Student: The target is CheY, a bacterial chemotaxis protein, here from Cupriavidus. Where does the nanobody sit on it? Both chains are numbered sequentially, with no antibody numbering scheme.

Target: MVAVIDDDPTIVESISDLLASVGHATLCFATATALLECPYLDAIACLISDIRMPVINGWQLAAILQQRRPGLQVVLMTAHDPAECGTHALPPDSVRILRKPFEAQQLLSAVEHAIGSRR

Starting nanobody: QVQLQESGGGLVAAGGSLRLSCAASGNISSINTMGWYRQAPGKERELVASIFRNGIVFYADSVKGRFTISRDNAKNTVYLAMASLKPEDTAVYYCAARDGAGRLRPKLGEGDADYWGQGTQVTVSS

Co-folded model of the target and the binder:
């Protein structure tokens, strides 16, 4: 099960459709808070989220999840903005960064690697 | 309704470069995916490149490494930078957009794109 967070419902549905095309079931959320309150959080193997989000950004969300679900793999999407990338911080092993623009296959490969790592 | 207006086509020597533009106007708030198809004489229309509003991109294998798609959401304009052009790239290039969720598909079929531009000719001389 792959979680997708974006406040744009069209983006969420498009990413979900892309993942479904290769056989991944998805849960979709508009906010990080909605994900954290989800009763199925334990069933999520991989999370896809933008870094820039209101209230709880992608870095903060990844830190929370590292505590609550240490095996959960996170794929963060970022623009080419140094402030978003956190130029001094290295991501944990459970976090992968994709810099926009990136090819859809890079997202699919990151998800497949993340799910394989959790087995 | 959504209107797509292409520009930037023309004649260019092999090895040269062109940049196509496609401006979208009208009721565009639900347009996530935009891209470019091309149709050479006697061939089926094929996807060249597409881009989601959030920056996820797709390229056909035949253009990967030579073409770059980009998007300016503030101007609702998608660009195709074409480099290292070959005679085989000669075609009419169509801007396309899909309403709602989903992605543009590699080959045309029912429901592949909701809106089409008029097309712009690109001719690459040998």
């Amino acid at each position: 099960m792959v979680a997708v967070i974006d406040d744009d419902p069209t983006i969420v549905e498009s990413i979900s459709d892309l993942l479904a095309s290769v056989g991944h079931a998805t849960l979709c959320f508009a906010t990080a808070t909605a994900l954290l309150e989800c009763p199925y959080l334990d069933a999520i193997a991989c999370l896809i989220s933008d870094i820039r989000m209101p209230v709880i950004n992608g870095w903060q969300l990844a830190a929370i999840l590292q505590q609550r679900r240490p095996g959960l793999q996170v794929v963060l999407m970022t623009a080419h903005d140094p402030a978003e990338c956190g130029t001094h911080a290295l991501p944990p092993d459970s976090v992968r960064i994709l810099r926009k623009p990136f090819e859809a296959q890079q997202l699919l490969s990151a998800v497949e690697h993340a799910i394989g790592s959790r087995r | 309704q959504v209107q797509l207006q292409e520009s930037g086509g023309g004649l260019v020597a092999a090895g040269g470069s062109l940049r196509l533009s496609c401006a979208a106007s009208g009721n565009i708030s639900s347009i996530n995916t935009m891209g470019w198809y091309r149709q050479a004489p006697g061939k089926e229309r094929e996807l060249v490149a597409s881009i989601f509003r959030n920056g996820i991109v797709f390229y056909a294998d035949s253009v990967k490494g030579r073409f770059t798609i980009s998007r300016d959401n503030a101007k609702n304009t998608v660009y195709l930078a074409m480099a290292s052009l070959k005679p085989e790239d000669t075609a009419v290039y169509y801007c396309a957009a899909r309403d709602g969720a989903g992605r543009l598909r590699p080959k045309l079929g029912e429901g592949d794109a909701d809106y089409w531009g008029q097309g712009t000719q690109v001719t690459v001389s040998s």

Tutor: It covers the target's helical stretch from T10 to S21, nearby D8, and the K100 to E103 loop leading into A104. All structures and binding outcomes here are computed, not measured.

Student: What does I56→V do in the binder's CDR2?

Tutor: Predicted binding is weaker. I56 rests against the target's I15, F102 and A104, while the variant has no reliable pose. Valine, one carbon shorter, may underfill this hydrophobic patch.

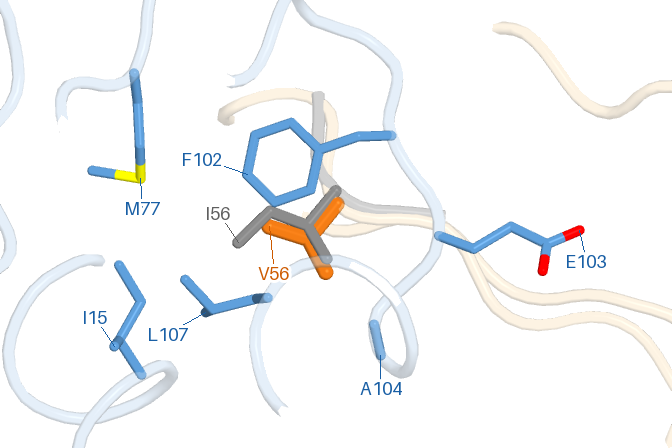
I56→V near the target's I15, F102 and A104, with the old side chain gray, the new one orange and target residues blue. These views use one predicted model apiece and draw its polar contacts as dashes; the discussion ignores those that don't recur across predictions.

Student: And V57→L in CDR2 with A101→S in CDR3?

Tutor: The pair weakens predicted binding. Binder V57 makes backbone hydrogen bonds to the target's F102 and A104, and binder A101 touches the target's E13. The variant's placement is uncertain, and either change could be responsible.

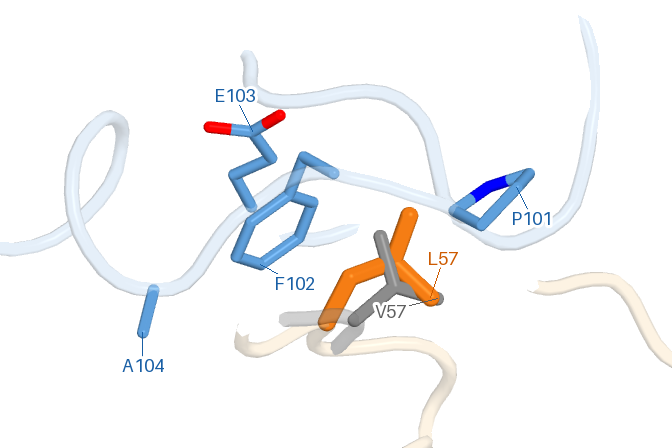
V57→L beside target residues P101 to A104.

Student: What about N32→I in CDR1, again with A101→S?

Tutor: Predicted binding is much weaker, with no dependable pose. Binder N32 touches the target's T10 and hydrogen bonds to its S14. Isoleucine's side chain cannot form that bond, though the serine may also matter.

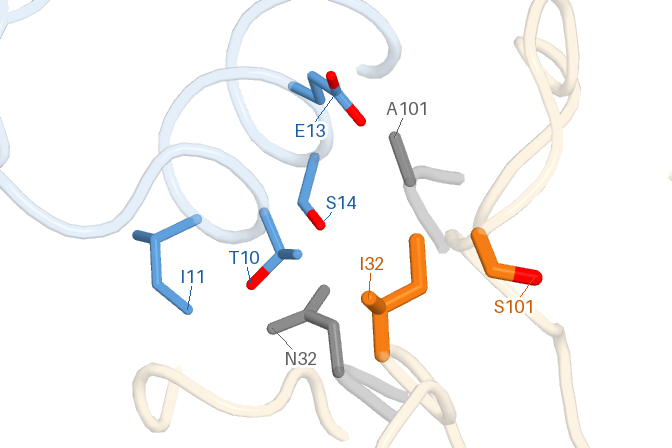
N32→I and A101→S near the target's T10, E13 and S14.

Student: How does N54→E in CDR2 fare?

Tutor: It gives far weaker predicted binding. N54 lies against the target's I11 and has a backbone hydrogen bond with its K100. No clear pose emerges, but glutamate might be repelled by the target's nearby D8.

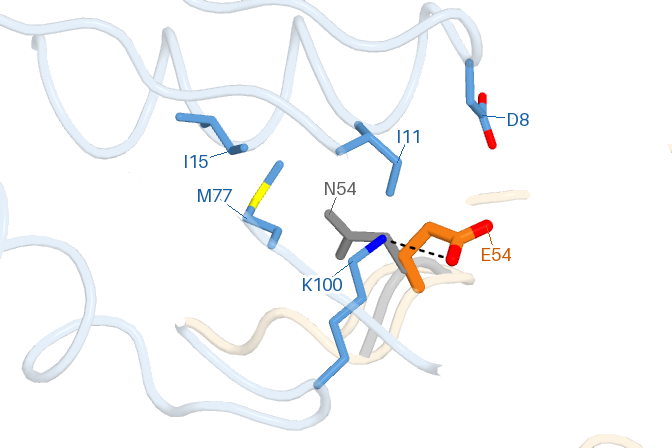
N54→E near the target's D8, I11 and K100.

Student: Suppose N32→D comes with R53→I in CDR2?

Tutor: Binding is predicted to be much weaker, and the pose is unresolved. Isoleucine cannot keep binder R53's salt bridge to the target's D8, while aspartate adds negative charge near an acidic surface. Both could hurt.

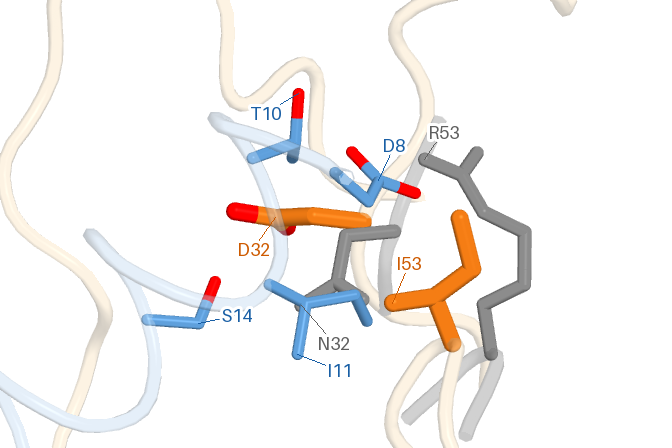
R53→I and N32→D, laid onto the earlier pose near the target's D8, T10 and S14.

Student: What of G55→V in CDR2 with A101→P?

Tutor: Predicted binding is stronger, making this the best design so far. Valine keeps glycine's backbone hydrogen bond to the target's F102 and adds side-chain contact there and with K100. Proline still touches the target's E13. Elsewhere, binder F52 gains the target's T10 and I11, while binder N32 loses its bond to the target's S14. Filling space at 55 plausibly helps, but the two changes cannot be separated.

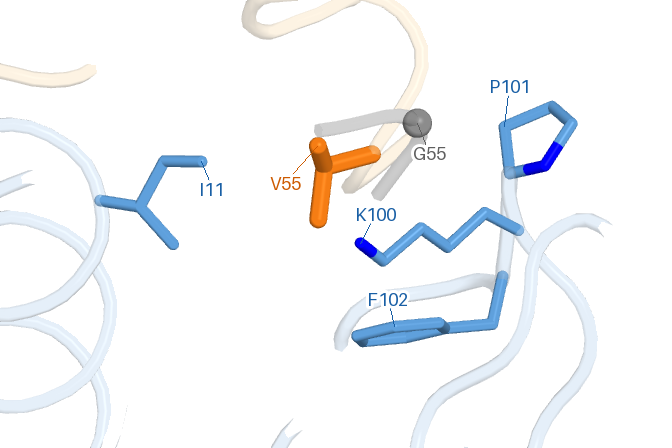
G55→V beside the target's K100 and F102.

Student: On that design, what do V57→L and F58→V in CDR2 do?

Tutor: They strengthen predicted binding, and both carry forward. Leucine retains both backbone bonds and extends its side-chain contact from the target's P101 and E103 to F102. Binder F58 has no stable contact by now, and valine only grazes the target's A104. Leucine also appears in an earlier, weaker variant, so its companions may matter.

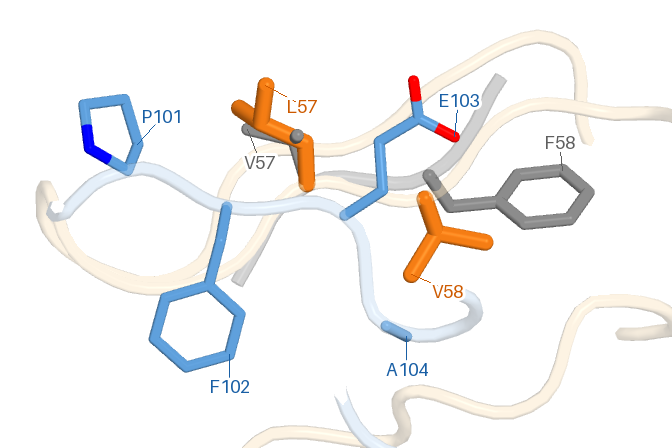
V57→L and F58→V along target residues P101 to A104.

Student: Next, F52→E in CDR2 with L104→T in CDR3?

Tutor: Predicted binding becomes far weaker. Binder F52 covers the target's T10, I11 and S14, whereas glutamate only hydrogen bonds to S14. Binder L104 leans on the target's S14 and L18, but threonine holds no lasting contact. The pose moves, and binder R105 loses its salt bridge to the target's D17. One hydrogen bond seems a poor trade for two hydrophobic side chains.

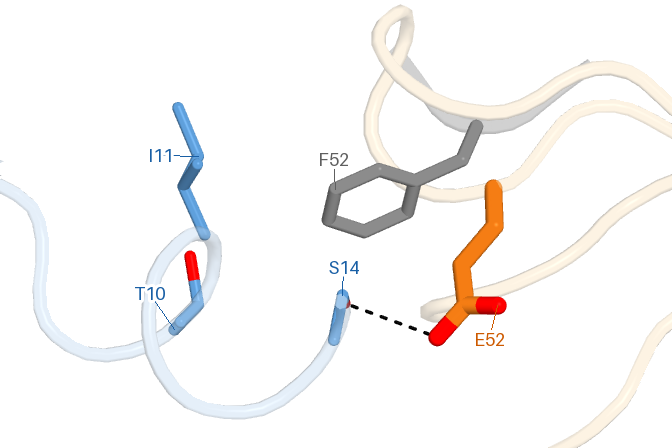
F52→E facing the target's T10, I11 and S14.

Student: And R53→I alone?

Tutor: The prediction is much weaker binding. Arginine pairs with the target's D8 and touches its T10, while isoleucine merely brushes T10. This isolated change suggests the salt bridge matters.

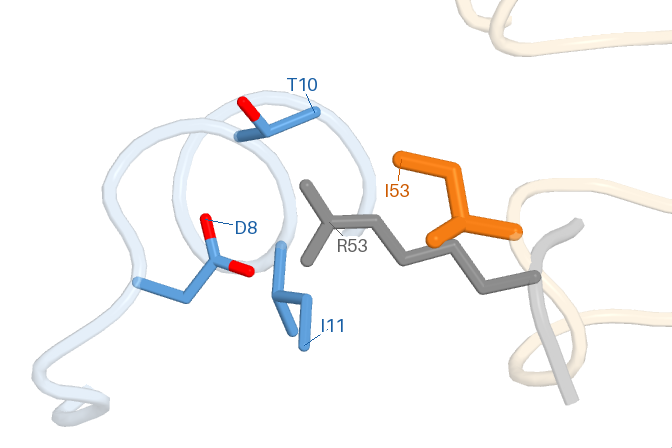
R53→I near the target's D8 and T10.

Student: What happens with Y59→F in CDR2?

Tutor: Predicted binding is far weaker, without a trustworthy pose. Y59 lies against the target's E103. Only a hydroxyl is removed, and the contacts don't explain so large an effect.

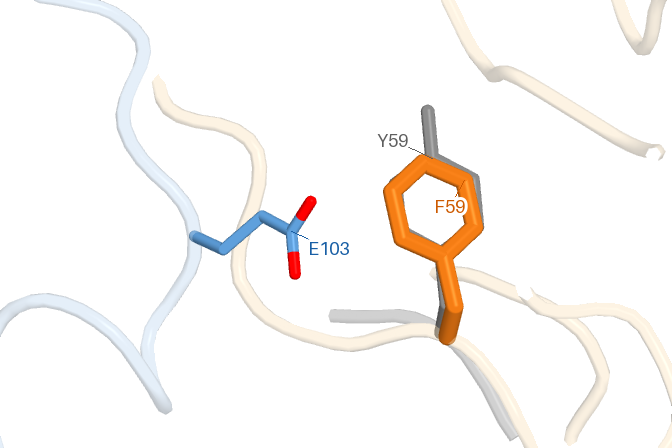
Y59→F, laid onto the earlier pose beside the target's E103.

Student: How about I56→D?

Tutor: Much weaker binding is predicted, and the variant finds no settled position. Aspartate would put a charge against the target's nonpolar I15, F102 and A104. With the valine result, this suggests a need for enough hydrophobic bulk.

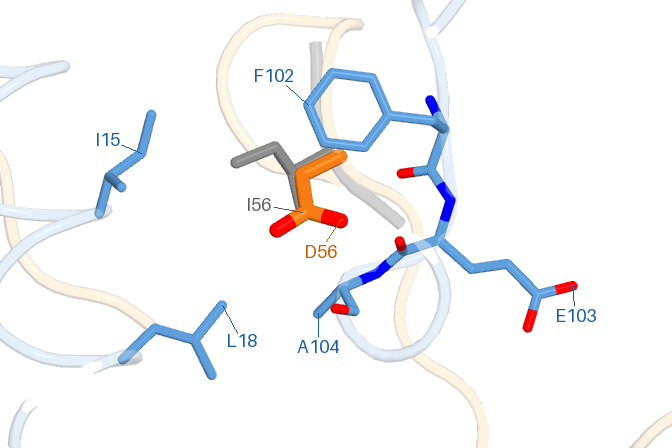
I56→D, laid onto the earlier pose near the target's I15, F102 and A104.

Student: And Y59→R?

Tutor: Here predicted binding is far weaker, with the pose in doubt. Arginine could in principle pair with the target's E103, but opposite charge apparently cannot replace tyrosine's fit.

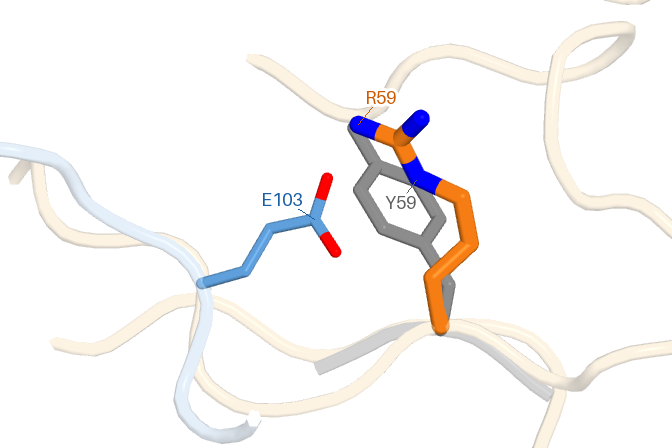
Y59→R, laid onto the earlier pose beside the target's E103.

Student: What about F52→Q with Y59→P?

Tutor: Together they make predicted binding much weaker, leaving no convincing pose. They remove the rings that meet the target's T10, I11, S14 and E103, and proline may also distort the binder's strand.

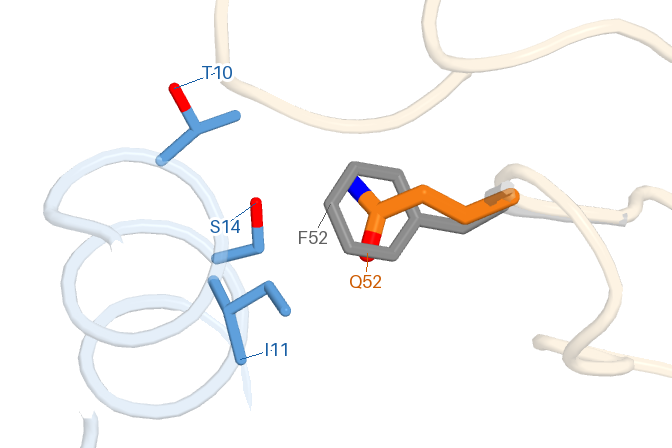
F52→Q, laid onto the earlier pose near the target's T10, I11 and S14.

Student: What do F52→I and V55→I do together?

Tutor: Predicted binding is about the same, so neither is kept. Binder I52 retains the target's S14 but loses T10 and I11. Binder I55 now reaches that I11, and binder N32 gains a hydrogen bond to the target's T10. Gains and losses may cancel.

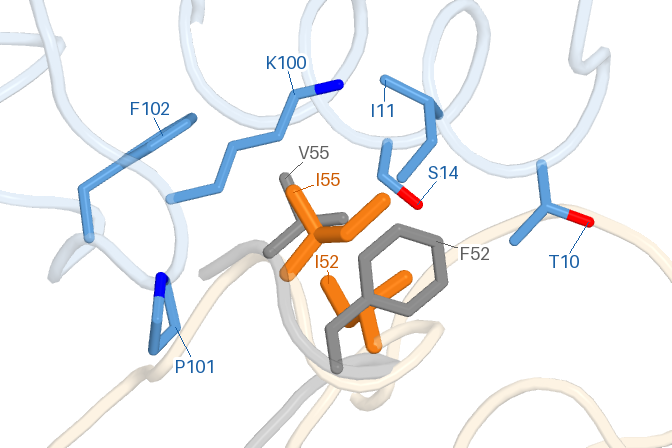
V55→I and F52→I among the target's T10, I11, S14, K100 and F102.

Student: And V55→I by itself?

Tutor: Predicted binding is stronger, and this becomes the best design so far. Isoleucine keeps valine's contacts with the target's K100 and F102, backbone bond included, and adds I11. Its extra carbon appears to fill a gap, which implies that F52→I offsets this benefit in the previous variant.

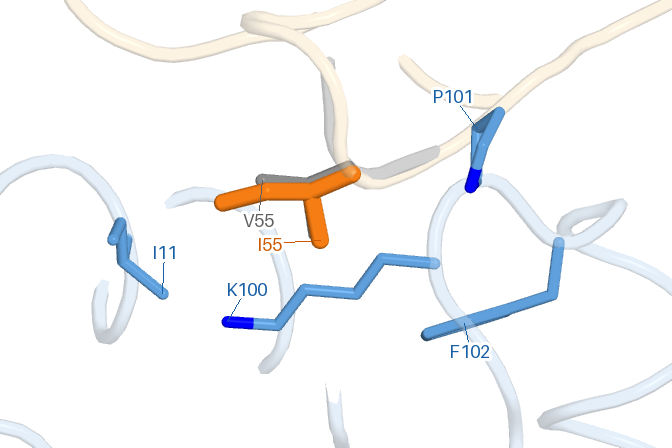
V55→I between the target's I11, K100 and F102.

Student: What follows from I55→F with P101→D?

Tutor: Far weaker predicted binding. Phenylalanine reaches further, adding the target's I15 and M77, but aspartate replaces proline's contact with a negative charge close to the target's E13. Binder G102 loses its backbone hydrogen bond to the target's S14, and binder L104 leaves the target's S14 and L18. Repulsion may dislodge CDR3, though the larger ring could contribute.

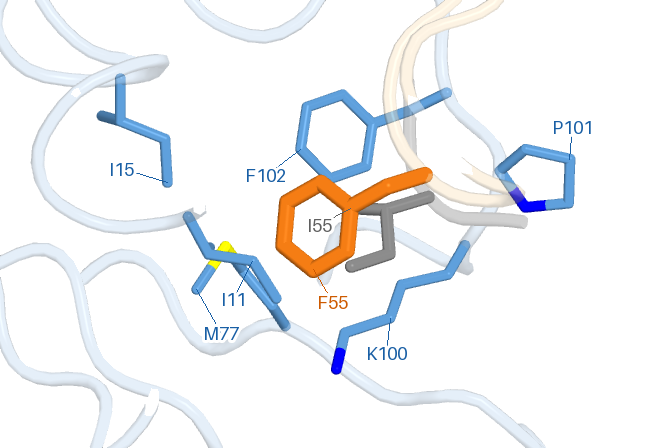
I55→F near the target's I11, I15, M77 and F102.

Student: Which design is best overall?

Tutor: The one carrying G55→I, V57→L, F58→V and A101→P. Its predicted binding is far stronger than the starting design's, and its modelled interface is confident.

Final nanobody: QVQLQESGGGLVAAGGSLRLSCAASGNISSINTMGWYRQAPGKERELVASIFRNIILVYADSVKGRFTISRDNAKNTVYLAMASLKPEDTAVYYCAARDGPGRLRPKLGEGDADYWGQGTQVTVSS

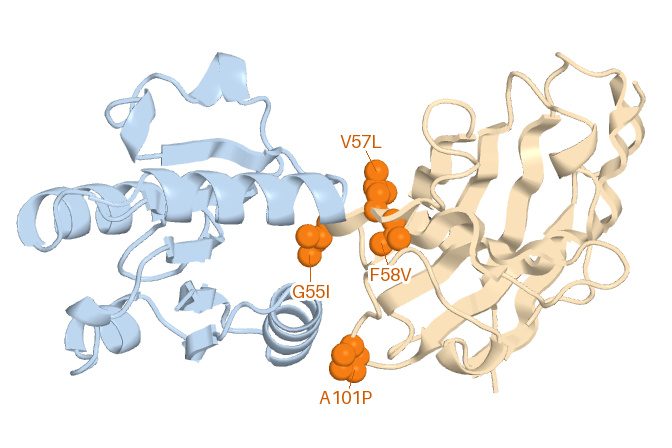
The final complex, with the target pale blue, the binder pale orange and side chains that differ from the start as orange spheres.

Student: So what does this target want from a binder?

Tutor: The predictions favor a hydrophobic CDR2, with I55, I56 and L57 along the target's F102 and backbone bonds from binder positions 55 and 57. The binder's F52 and L104 cover the target's helix, and its Y59 rests on the target's E103. Positive side chains flank this core: binder R53, K64 and R105 pair with the target's D8, E103 and D17, respectively.

The predictions disfavor shrinking or charging binder position 56, replacing Y59 and removing R53. Every variant that adds an acidic residue has much weaker predicted binding, though several include a second change, so negative charge facing this site looks best avoided.